The target is an Hpt domain-containing protein from Opitutaceae.

Target sequence: MDTSPSNPPNLALAQLMDVVGPESTRDLVSTYLKEFDGLIRTMAGGDREAQHRATHALKSSSRHMGLLTLSGRLQALESRLLTPGGQITAQDLAAVTEEFNRASKPLRTFVHTGG

Starting antibody Fv, with heavy (HC) and light (LC) chains each numbered sequentially: VH: EVQLVESGGGLVQPDGSLRLSCAVSGYTSYIGDYSNWIRQTPGKGLEWVASVSLSGYREYNPSVKGRITISRDGSKNTFYLQMNSLRAEDTAVYYCAKSYGFLSLGAFDVWGQGTLVTVSS VL: DIQLTQSPSSLSASVGDRVTITCRASKSLNEVQKLFFNWYQQKPGRAPKLLIYAASNLQSGVPSRFSGSGSGTDFTLTISSLQPEDFATYYCQQRYRNLRTFGQGTKVEIK

The predicted pose of the binder on its target:
């Protein structure tokens, strides 16, 4: 039976795996997947500083996970929060969540087949 | 501002045990953060000992695997180094350190001031 | 595993001198791997301090007289004009896979 590690699902994760190894990469991906819902809940809240921190964290993490479309959506929302009167709407959060659900499927496969 | 303070060092006999603690203040958790222990001796210089991720994934220098355990308590902003079966070569200054963010996965961004562990015969 | 060998082990220099410290990796680092190559400064009785990360980026608060460069197996820390507060020991460090490895250090002493 082949015991080789699972192939990374994108170039960003392949590069990360080359440096930090397969187990550390899997741990980082798993943590990202686990923390998404909490960060989205914070983005939906009324505390503007917390919204900005959560949006920034998710944008940065998504980029490192290789989810560049999602990271781009989050960058647009982060910019809007810096504009006076800018708001994150329920429609925005639904769009982010939908993109995450689509883009994260290869990440979930990567974490589960490795484990 | 992130600050780290080690405690628990001291004199211990060979084959003894010791638990080091690192209290972290001023810290906001970030995906990709690591908590680390590094030790230093005049003969061996700086040596990475162990790391633990935000999720609890642990990594060890092969030289200490099996005798040393890193752990964290997120509710107390504290992480630990449990050291068992201590040997003379474990005598060192032990530093705790934080790696902050994805680009710092390979670096040690903020360090404590160290705690001395002496294993005397 | 990657071993890091620094040279020289020590040097004596005067204030104002240009100082160069070399760190050689036992395996060639590609462009991604070098982003996990770092330098630290340690003064006597104090903890190490991150000086340069990702081979060439200055950590916040580090004077611009410090610079890092290199590729492949050879990496260099340069102090363009040595100051009294720069007398210290300097360490290179790399993460590869699970391991975080330090060079043996280079002590910079006053002449």
């Amino acid at each position: 039976m082949d015991t080789s590690p699972s192939n990374p699902p994108n170039l960003a994760l392949a590069q990360l795996m080359d440096v930090v190894g397969p187990e550390s990469t899997r741990d980082l991906v798993s943590t990202y997947l686990k923390e998404f819902d909490g960060l989205i809940r914070t983005m939906a809240g009324g505390d503007r500083e917390a919204q900005h921190r959560a949006t920034h964290a998710l944008k940065s993490s998504s980029r490192h996970m290789g989810l560049l479309t999602l990271s781009g959506r989050l960058q647009a929302l982060e910019s809007r929060l810096l504009t006076p009167g800018g708001q994150i709407t329920a429609q925005d959060l639904a769009a982010v969540t939908e993109e995450f659900n689509r883009a994260s499927k290869p990440l979930r496969t990567f974490v589960h087949t490795g484990g | 501002e992130v600050q780290l303070v080690e405690s628990g060092g001291g004199l211990v006999q060979p084959d003894g045990s010791l638990r080091l603690s690192c209290a972290v203040s001023g810290y906001t958790s970030y995906i990709g953060d690591y908590s680390n222990w590094i030790r230093q001796t005049p003969g061996k210089g700086l040596e990475w000992v162990a790391s633990v991720s935000l999720s609890g994934y642990r990594e060890y220098n092969p030289s200490v695997k099996g005798r040393i355990t890193i752990s964290r308590d997120g509710s107390k902003n504290t992480f630990y180094l449990q050291m068992n079966s201590l040997r003379a070569e474990d005598t060192a200054v032990y530093y705790c350190a934080k790696s902050y963010g994805f680009l710092s996965l390979g670096a040690f961004d903020v360090w404590g001031q160290g705690t001395l562990v002496t294993v005397s015969s | 595993d990657i071993q890091l060998t620094q040279s020289p082990s020590s040097l004596s220099a005067s204030v104002g001198d240009r100082v160069t410290i070399t760190c050689r990796a036992s395996k060639s680092l590609n462009e991604v791997q070098k982003l996990f190559f770092n330098w630290y400064q340690q003064k006597p009785g104090r903890a190490p301090k991150l000086l340069i990360y990702a081979a060439s980026n200055l950590q916040s608060g580090v004077p611009s007289r410090f610079s890092g460069s290199g590729s492949g197996t050879d990496f260099t820390l340069t102090i363009s004009s040595l100051q009294p507060e720069d007398f210290a020991t300097y360490y290179c460090q790399q993460r590869y896979r699970n391991l975080r490895t330090f060079g043996q250090g280079t002590k910079v002493e006053i002449k």

All structures here are computed, and each mutant is judged by its predicted interface, not by a measured affinity.

## Mutant 1: HC 30, 31 and 102

HC p.Tyr30Trp/p.Ile31Leu/p.Phe102Tyr ranks lower than the parent sequence, here the starting design. In the parent, HC Tyr30 rests on target Ala57, HC Ile31 only grazes the surface, and HC Phe102 lies against target Leu28, Ser61, His64 and Met65. The mutant has no reliable pose. A bulkier ring at 30 or an added hydroxyl at 102 may fit poorly, but the swaps cannot be separated.

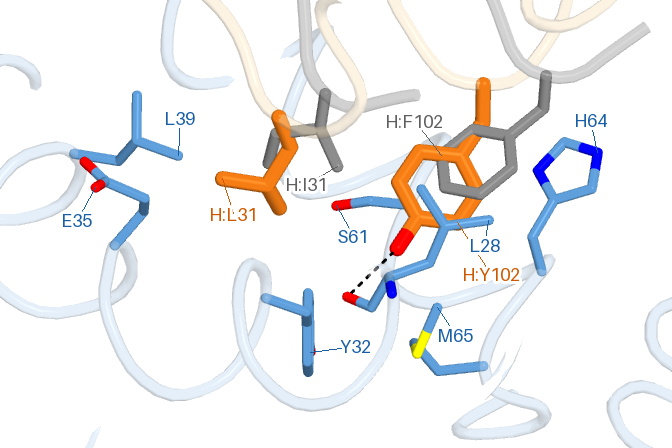
HC p.Ile31Leu/p.Phe102Tyr near target Leu28, Glu35, Ser61 and His64, with old side chains gray, new ones orange and target residues blue. The close-ups each come from a single predicted structure, whose polar contacts are dashed; some don't hold up in repeat predictions, and the text doesn't count them.

## Mutant 2: HC 55 and 57

HC p.Ser55Thr/p.Tyr57Glu underperforms badly in silico. In the parent, HC Ser55 hydrogen-bonds to target Asp27, and HC Tyr57 covers target Glu23 and Asp27. The mutant cannot be placed with confidence. Threonine keeps a hydroxyl, whereas glutamate replaces a ring with a negative charge beside two acids, so repulsion is a plausible cause.

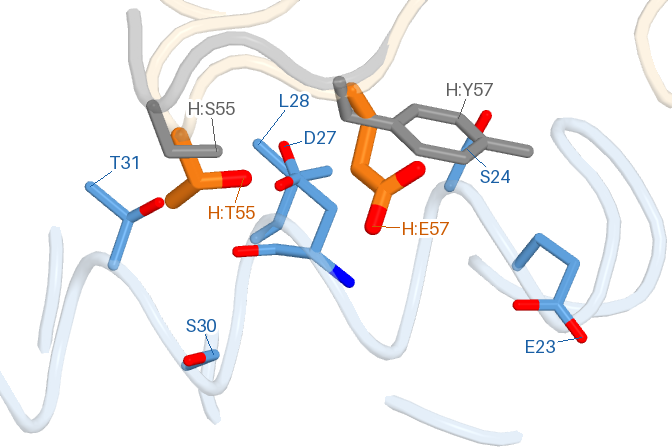
HC p.Ser55Thr/p.Tyr57Glu laid onto the parent's pose, near target Glu23, Ser24 and Asp27.

## Mutant 3: HC 57 and LC 96

HC p.Tyr57Gly with LC p.Tyr96Ala is predicted to be harmful, and the pose becomes uncertain. Glycine removes the ring that lies on target Glu23 and Asp27, while LC Tyr96 only brushes target Val19. Lost packing at HC 57 seems the likelier cost, though either tyrosine could also support its loop.

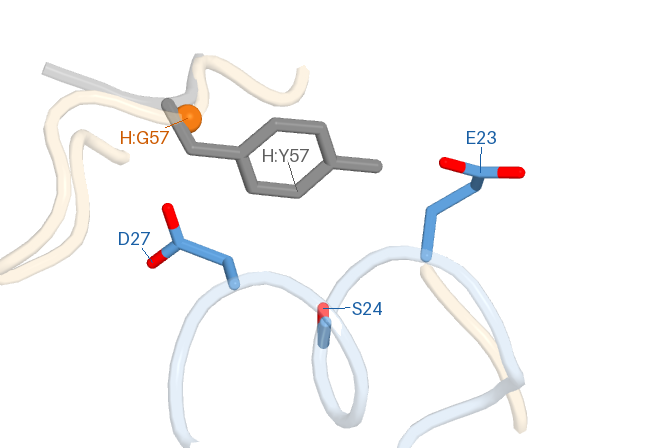
HC p.Tyr57Gly laid onto the parent's pose, beside target Glu23, Ser24 and Asp27.

## Mutant 4: HC 53, 102 and 105

HC p.Ser53Pro/p.Phe102Pro/p.Leu105Phe ranks worse. The parent uses HC Ser53 to hydrogen-bond to target Asp27, and both HC Phe102 and HC Leu105 to cover target Leu28. No dependable model of the mutant complex emerges. The prolines remove a hydroxyl and a ring and restrict the backbone, any of which could matter.

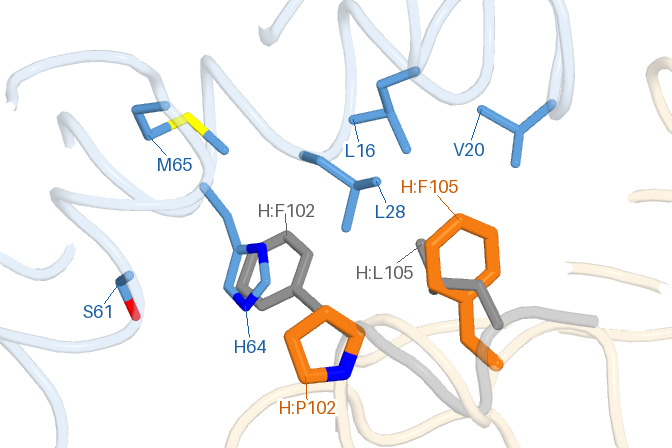
HC p.Phe102Pro/p.Leu105Phe laid onto the parent's pose, near target Val20, Leu28, His64 and Met65.

## Mutant 5: HC 55 and LC 36

HC p.Ser55Ala with LC p.Phe36Gln ranks far lower, with no convincing pose. Alanine cannot make the hydrogen bond from HC Ser55 to target Asp27, and glutamine puts a polar amide where LC Phe36 meets target Val19 and Val20. The pair probably weakens a polar and a nonpolar anchor at once.

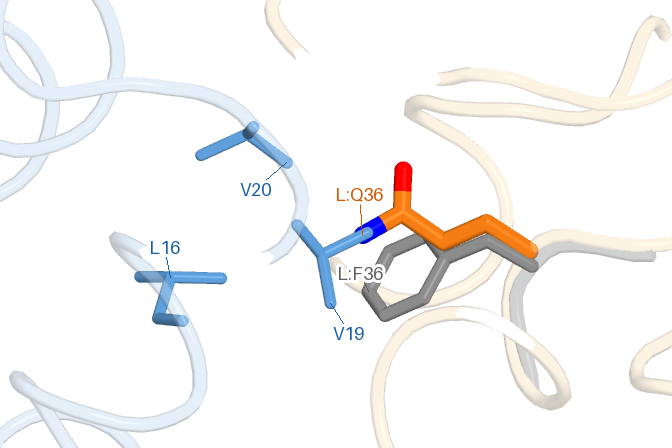
LC p.Phe36Gln laid onto the parent's pose, beside target Leu16, Val19 and Val20.

## Mutant 6: LC 30 and 95

LC p.Asn30Leu/p.Arg95Gly is predicted to be very harmful. In the parent, LC Asn30 hydrogen-bonds to target Asp18, while LC Arg95 lies against target Val20 and hydrogen-bonds to target Ser24. Neither new side chain can supply such bonds, which may explain why the mutant finds no settled position.

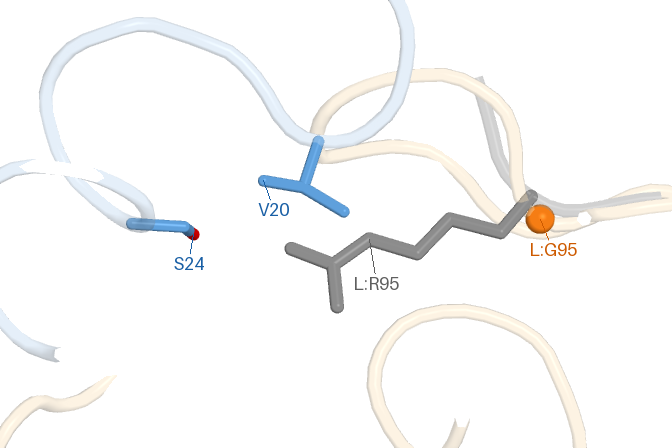
LC p.Arg95Gly laid onto the parent's pose, beside target Val20 and Ser24.

## Mutant 7: LC 32 and 33

LC p.Val32Ile/p.Gln33Arg is predicted to be harmless, ranking about level with the parent sequence. LC Ile32 touches target Gln15 and Val19, as valine does. LC Arg33 turns a glancing contact into a salt bridge with target Asp18 and packing on target Val19. An exposed salt bridge may barely repay the cost of displacing water. The parent sequence stays.

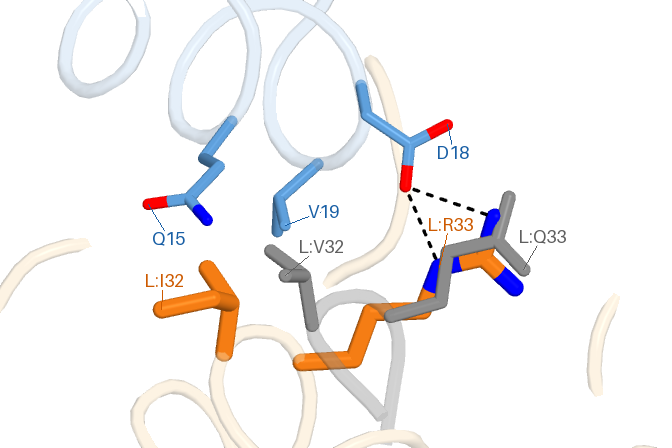
LC p.Val32Ile/p.Gln33Arg beside target Gln15, Asp18 and Val19.

## Mutant 8: HC 102 and LC 32

HC p.Phe102Arg with LC p.Val32Ile underperforms in silico and yields no trustworthy pose. The isoleucine keeps its contacts in mutant 7, so suspicion falls on the arginine, which brings a charge to the largely nonpolar patch around target Leu28 and Met65.

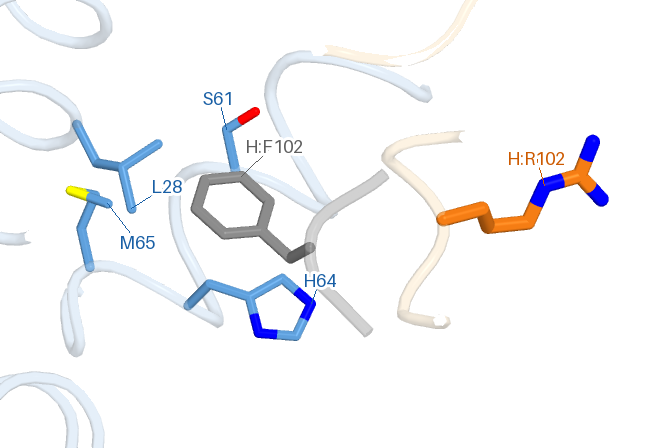
HC p.Phe102Arg laid onto the parent's pose, among target Leu28, Ser61, His64 and Met65.

## Mutant 9: HC 106 and LC 32

HC p.Gly106Phe with LC p.Val32Ile outperforms the parent sequence in silico and replaces it. HC Gly106 has no stable contact, whereas phenylalanine reaches target Leu28, and HC Leu105 moves from that residue to target His64. LC Ile32 retains target Gln15 and Val19, and LC Arg97 gains a hydrogen bond to the backbone of target Asp18. Fuller nonpolar coverage is the likely benefit, although neither swap is tested alone.

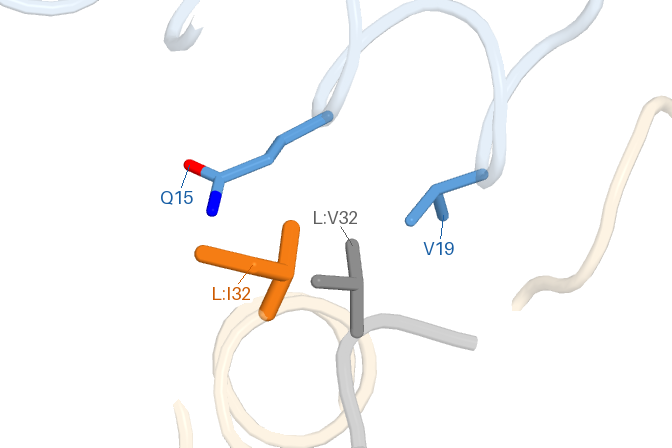
LC p.Val32Ile against target Gln15 and Val19.

## Mutant 10: HC 34 and 107, LC 33

HC p.Tyr34Arg/p.Ala107Gly with LC p.Gln33Arg ranks much worse than the new parent sequence. In that parent, HC Tyr34 hydrogen-bonds to target Ser24, HC Ala107 makes no lasting contact, and LC Gln33 skims target Val19. The mutant's pose is unresolved, so contacts cannot identify the cause. Glycine might loosen the third HC binding loop.

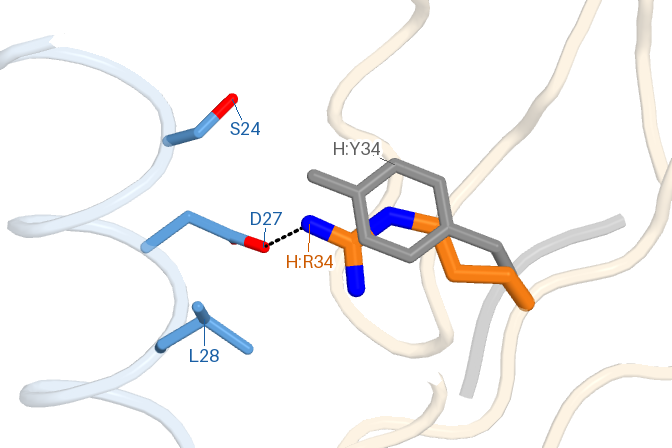
HC p.Tyr34Arg near target Ser24, Asp27 and Leu28.

## Mutant 11: HC 30 and 102, LC 95

HC p.Tyr30Gly/p.Phe102Ala with LC p.Arg95Tyr falls far below the parent sequence in the ranking. HC 30 is marginal before and after. HC Ala102 reaches only target Ala57, giving up the ring's packing on target Leu28, Ser61, His64 and Met65 and a backbone hydrogen bond to target Ser60. LC Tyr95 still meets target Val20 but loses the bond to target Ser24. New packing elsewhere apparently cannot compensate.

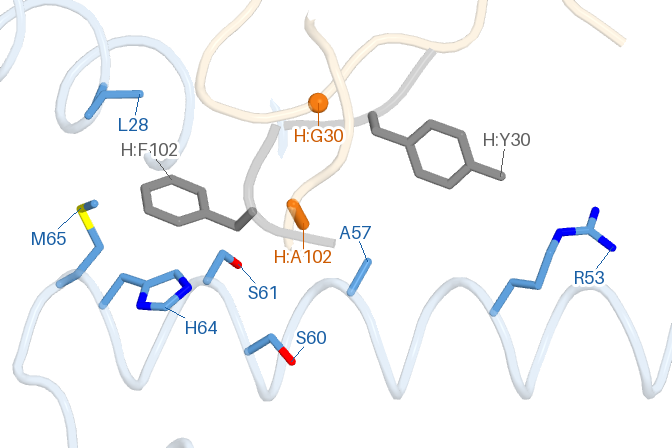
HC p.Tyr30Gly/p.Phe102Ala with target Leu28, Arg53, Ala57, Ser60 and His64.

## Mutant 12: HC 105 and LC 97

HC p.Leu105Phe with LC p.Arg97Ser ranks lower. HC Phe105 meets target His64 as leucine does. LC Ser97 preserves the main-chain hydrogen bond with target Val19 but loses arginine's bond to the backbone of target Asp18. That suggests the long donor side chain matters, though a poorer fit at HC 105 remains possible.

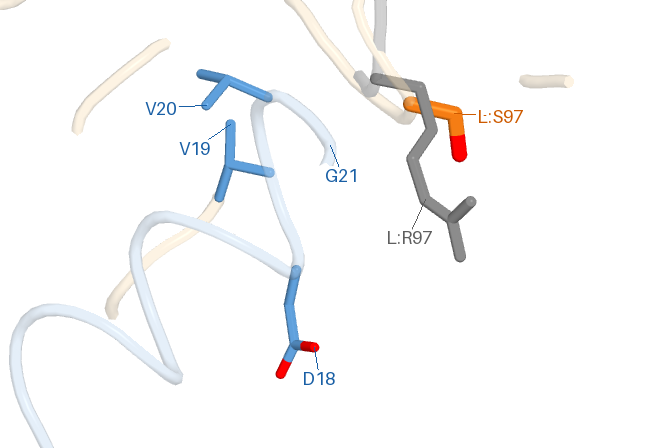
LC p.Arg97Ser beside target Asp18, Val19, Val20 and Gly21.

## Mutant 13: HC 101, 102 and 103

HC p.Gly101Pro/p.Phe102Arg/p.Leu103Gly is predicted to be harmful. HC Pro101 gains a contact with target Ala57, while HC Gly103 gives up leucine's hold on that residue. HC Arg102 leaves the phenylalanine's site and lies against target Arg53, close to a like charge. Lost packing and repulsion probably outweigh the new contact.

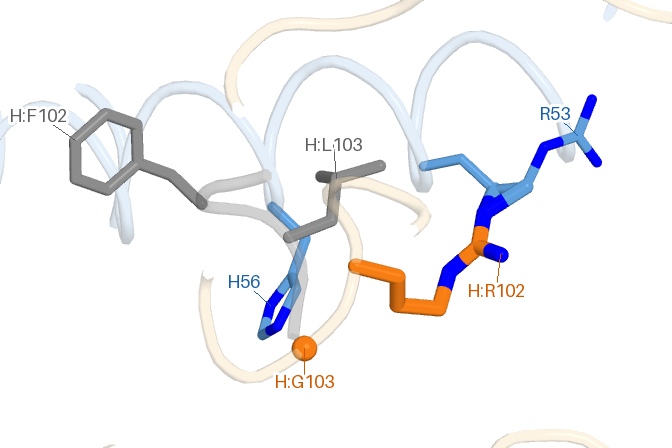
HC p.Phe102Arg/p.Leu103Gly near target Arg53 and His56, with the parent laid onto the new pose.

## Mutant 14: HC 29, 34 and 101

HC p.Ser29Phe/p.Tyr34Arg/p.Gly101Pro ranks higher and becomes the parent sequence. HC 29 has no regular contact in either form. HC Arg34 trades tyrosine's hydrogen bond to target Ser24 for a salt bridge with target Asp27, and HC Pro101 settles on target Leu28, where glycine offers nothing. Nearby, HC Tyr30 and the HC Gly32 backbone engage target Glu35, and HC Ile31 shifts toward target Lys34.

Charge pairing and a stiffer loop may both contribute. The same arginine and proline appear in the lower-ranked mutants 10 and 13, respectively, so a combination's result is no verdict on each swap.

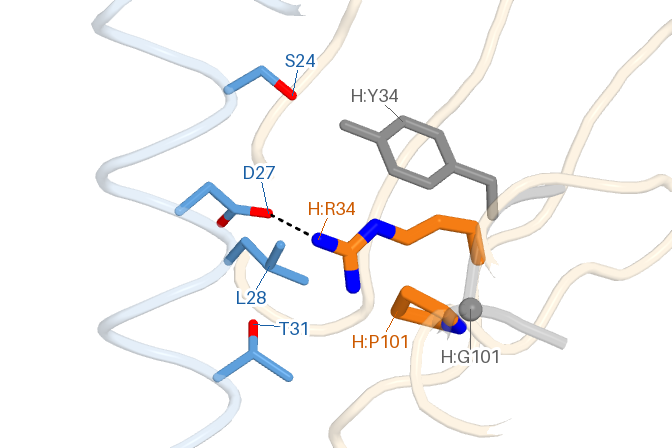
HC p.Tyr34Arg/p.Gly101Pro with target Ser24, Asp27, Leu28 and Thr31.

## Mutant 15: HC 100 and 105

HC p.Tyr100Asn/p.Leu105Gln underperforms by a wide margin in silico. HC Tyr100 both packs against and hydrogen-bonds to target Glu35, whereas the shorter asparagine makes no stable contact. HC Tyr30 and HC Gly32 lose that glutamate too. HC Gln105 still touches target His64, so the unravelling around target Glu35 is the more evident explanation.

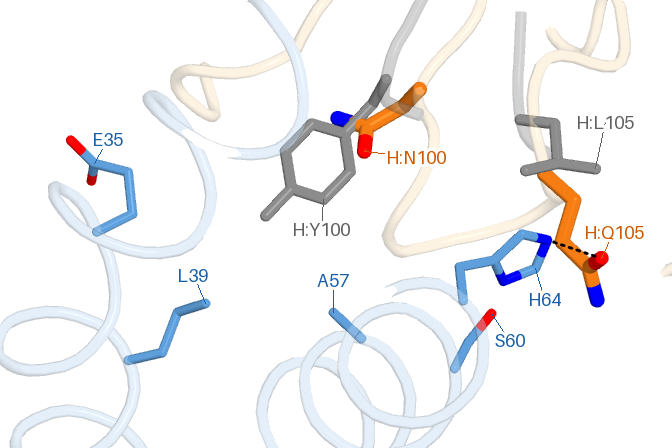
HC p.Tyr100Asn/p.Leu105Gln with target Glu35, Leu39, Ser60 and His64.

## Mutant 16: HC 54 and LC 98

HC p.Leu54Glu with LC p.Asn98Ser is predicted to be helpful, and both swaps enter the parent sequence. HC Leu54 has no steady partner by this stage, but glutamate forms a salt bridge with target Lys34. HC Arg34 adds a hydrogen bond to target Thr31, while HC Tyr57 loses one to the backbone of target Ser24. LC 98 makes no consistent contact either way, which points to the new charge pair without isolating it.

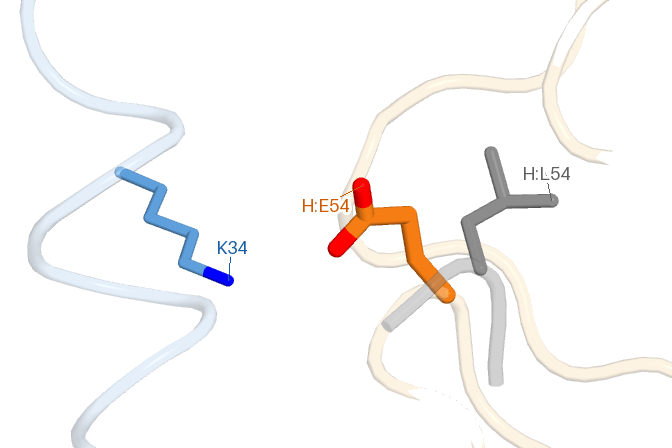
HC p.Leu54Glu beside target Lys34.

## Mutant 17: HC 54 and 103, LC 33

HC p.Glu54Asp/p.Leu103Gly with LC p.Gln33Arg ranks about the same, and the parent sequence is retained. The shorter HC Asp54 loses the bridge to target Lys34, HC Gly103 gives up target His56 and Ala57, and LC Arg33 only grazes target Val19. The pose shifts, bringing HC Tyr27 onto target Arg53 and HC Phe29 onto target Arg53 and His56. These aromatic contacts may offset the losses.

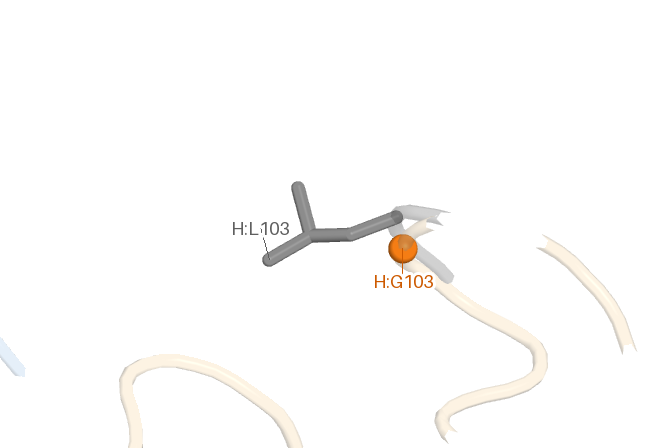
HC p.Leu103Gly, with the parent laid onto the new pose and no target residue close enough to be drawn.

## What the predictions favor

The best design is mutant 16, which ranks far higher than the start and has a confidently predicted interface. It carries HC p.Ser29Phe/p.Tyr34Arg/p.Leu54Glu/p.Gly101Pro/p.Gly106Phe and LC p.Val32Ile/p.Asn98Ser.

Final sequence: VH: EVQLVESGGGLVQPDGSLRLSCAVSGYTFYIGDRSNWIRQTPGKGLEWVASVSESGYREYNPSVKGRITISRDGSKNTFYLQMNSLRAEDTAVYYCAKSYPFLSLFAFDVWGQGTLVTVSS VL: DIQLTQSPSSLSASVGDRVTITCRASKSLNEIQKLFFNWYQQKPGRAPKLLIYAASNLQSGVPSRFSGSGSGTDFTLTISSLQPEDFATYYCQQRYRSLRTFGQGTKVEIK

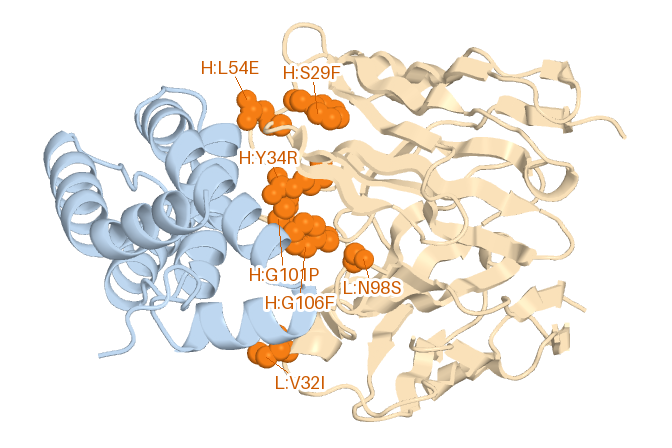
The whole final complex, with the target pale blue, the binder pale orange and side chains that differ from the start as orange spheres.

The predictions favor nonpolar cover for target Leu28 and its neighbors, supplied by HC Pro101 and the ring of HC Phe102, with HC Leu105 on target His64. HC Phe106 arrives with an improvement but is not among the final contacts. Target Val19 and Val20 likewise suit hydrophobic partners: LC Phe36 covers both, and LC Ile32 meets the former.

The polar sites call for complementary groups with enough reach. Target Asp27 takes hydroxyls from HC Ser53 and Ser55, a positive charge from HC Arg34 and packing from HC Tyr57. Target Glu35 takes the ring and hydroxyl of HC Tyr100. Target Lys34 pairs with HC Glu54, although a shifted pose does about as well without that bridge. LC Arg95 and Arg97 provide long donors for target Ser24 and the backbone of target Asp18, respectively.

The combinations to avoid are those that replace HC Phe102, put an acid or glycine at HC 57, shorten HC Tyr100, make LC 36 polar or remove either of those LC arginines. Because every swap is tested with others, these are inferred preferences. The predicted gains come from sets of swaps that give idle positions a matching partner while keeping the main anchors.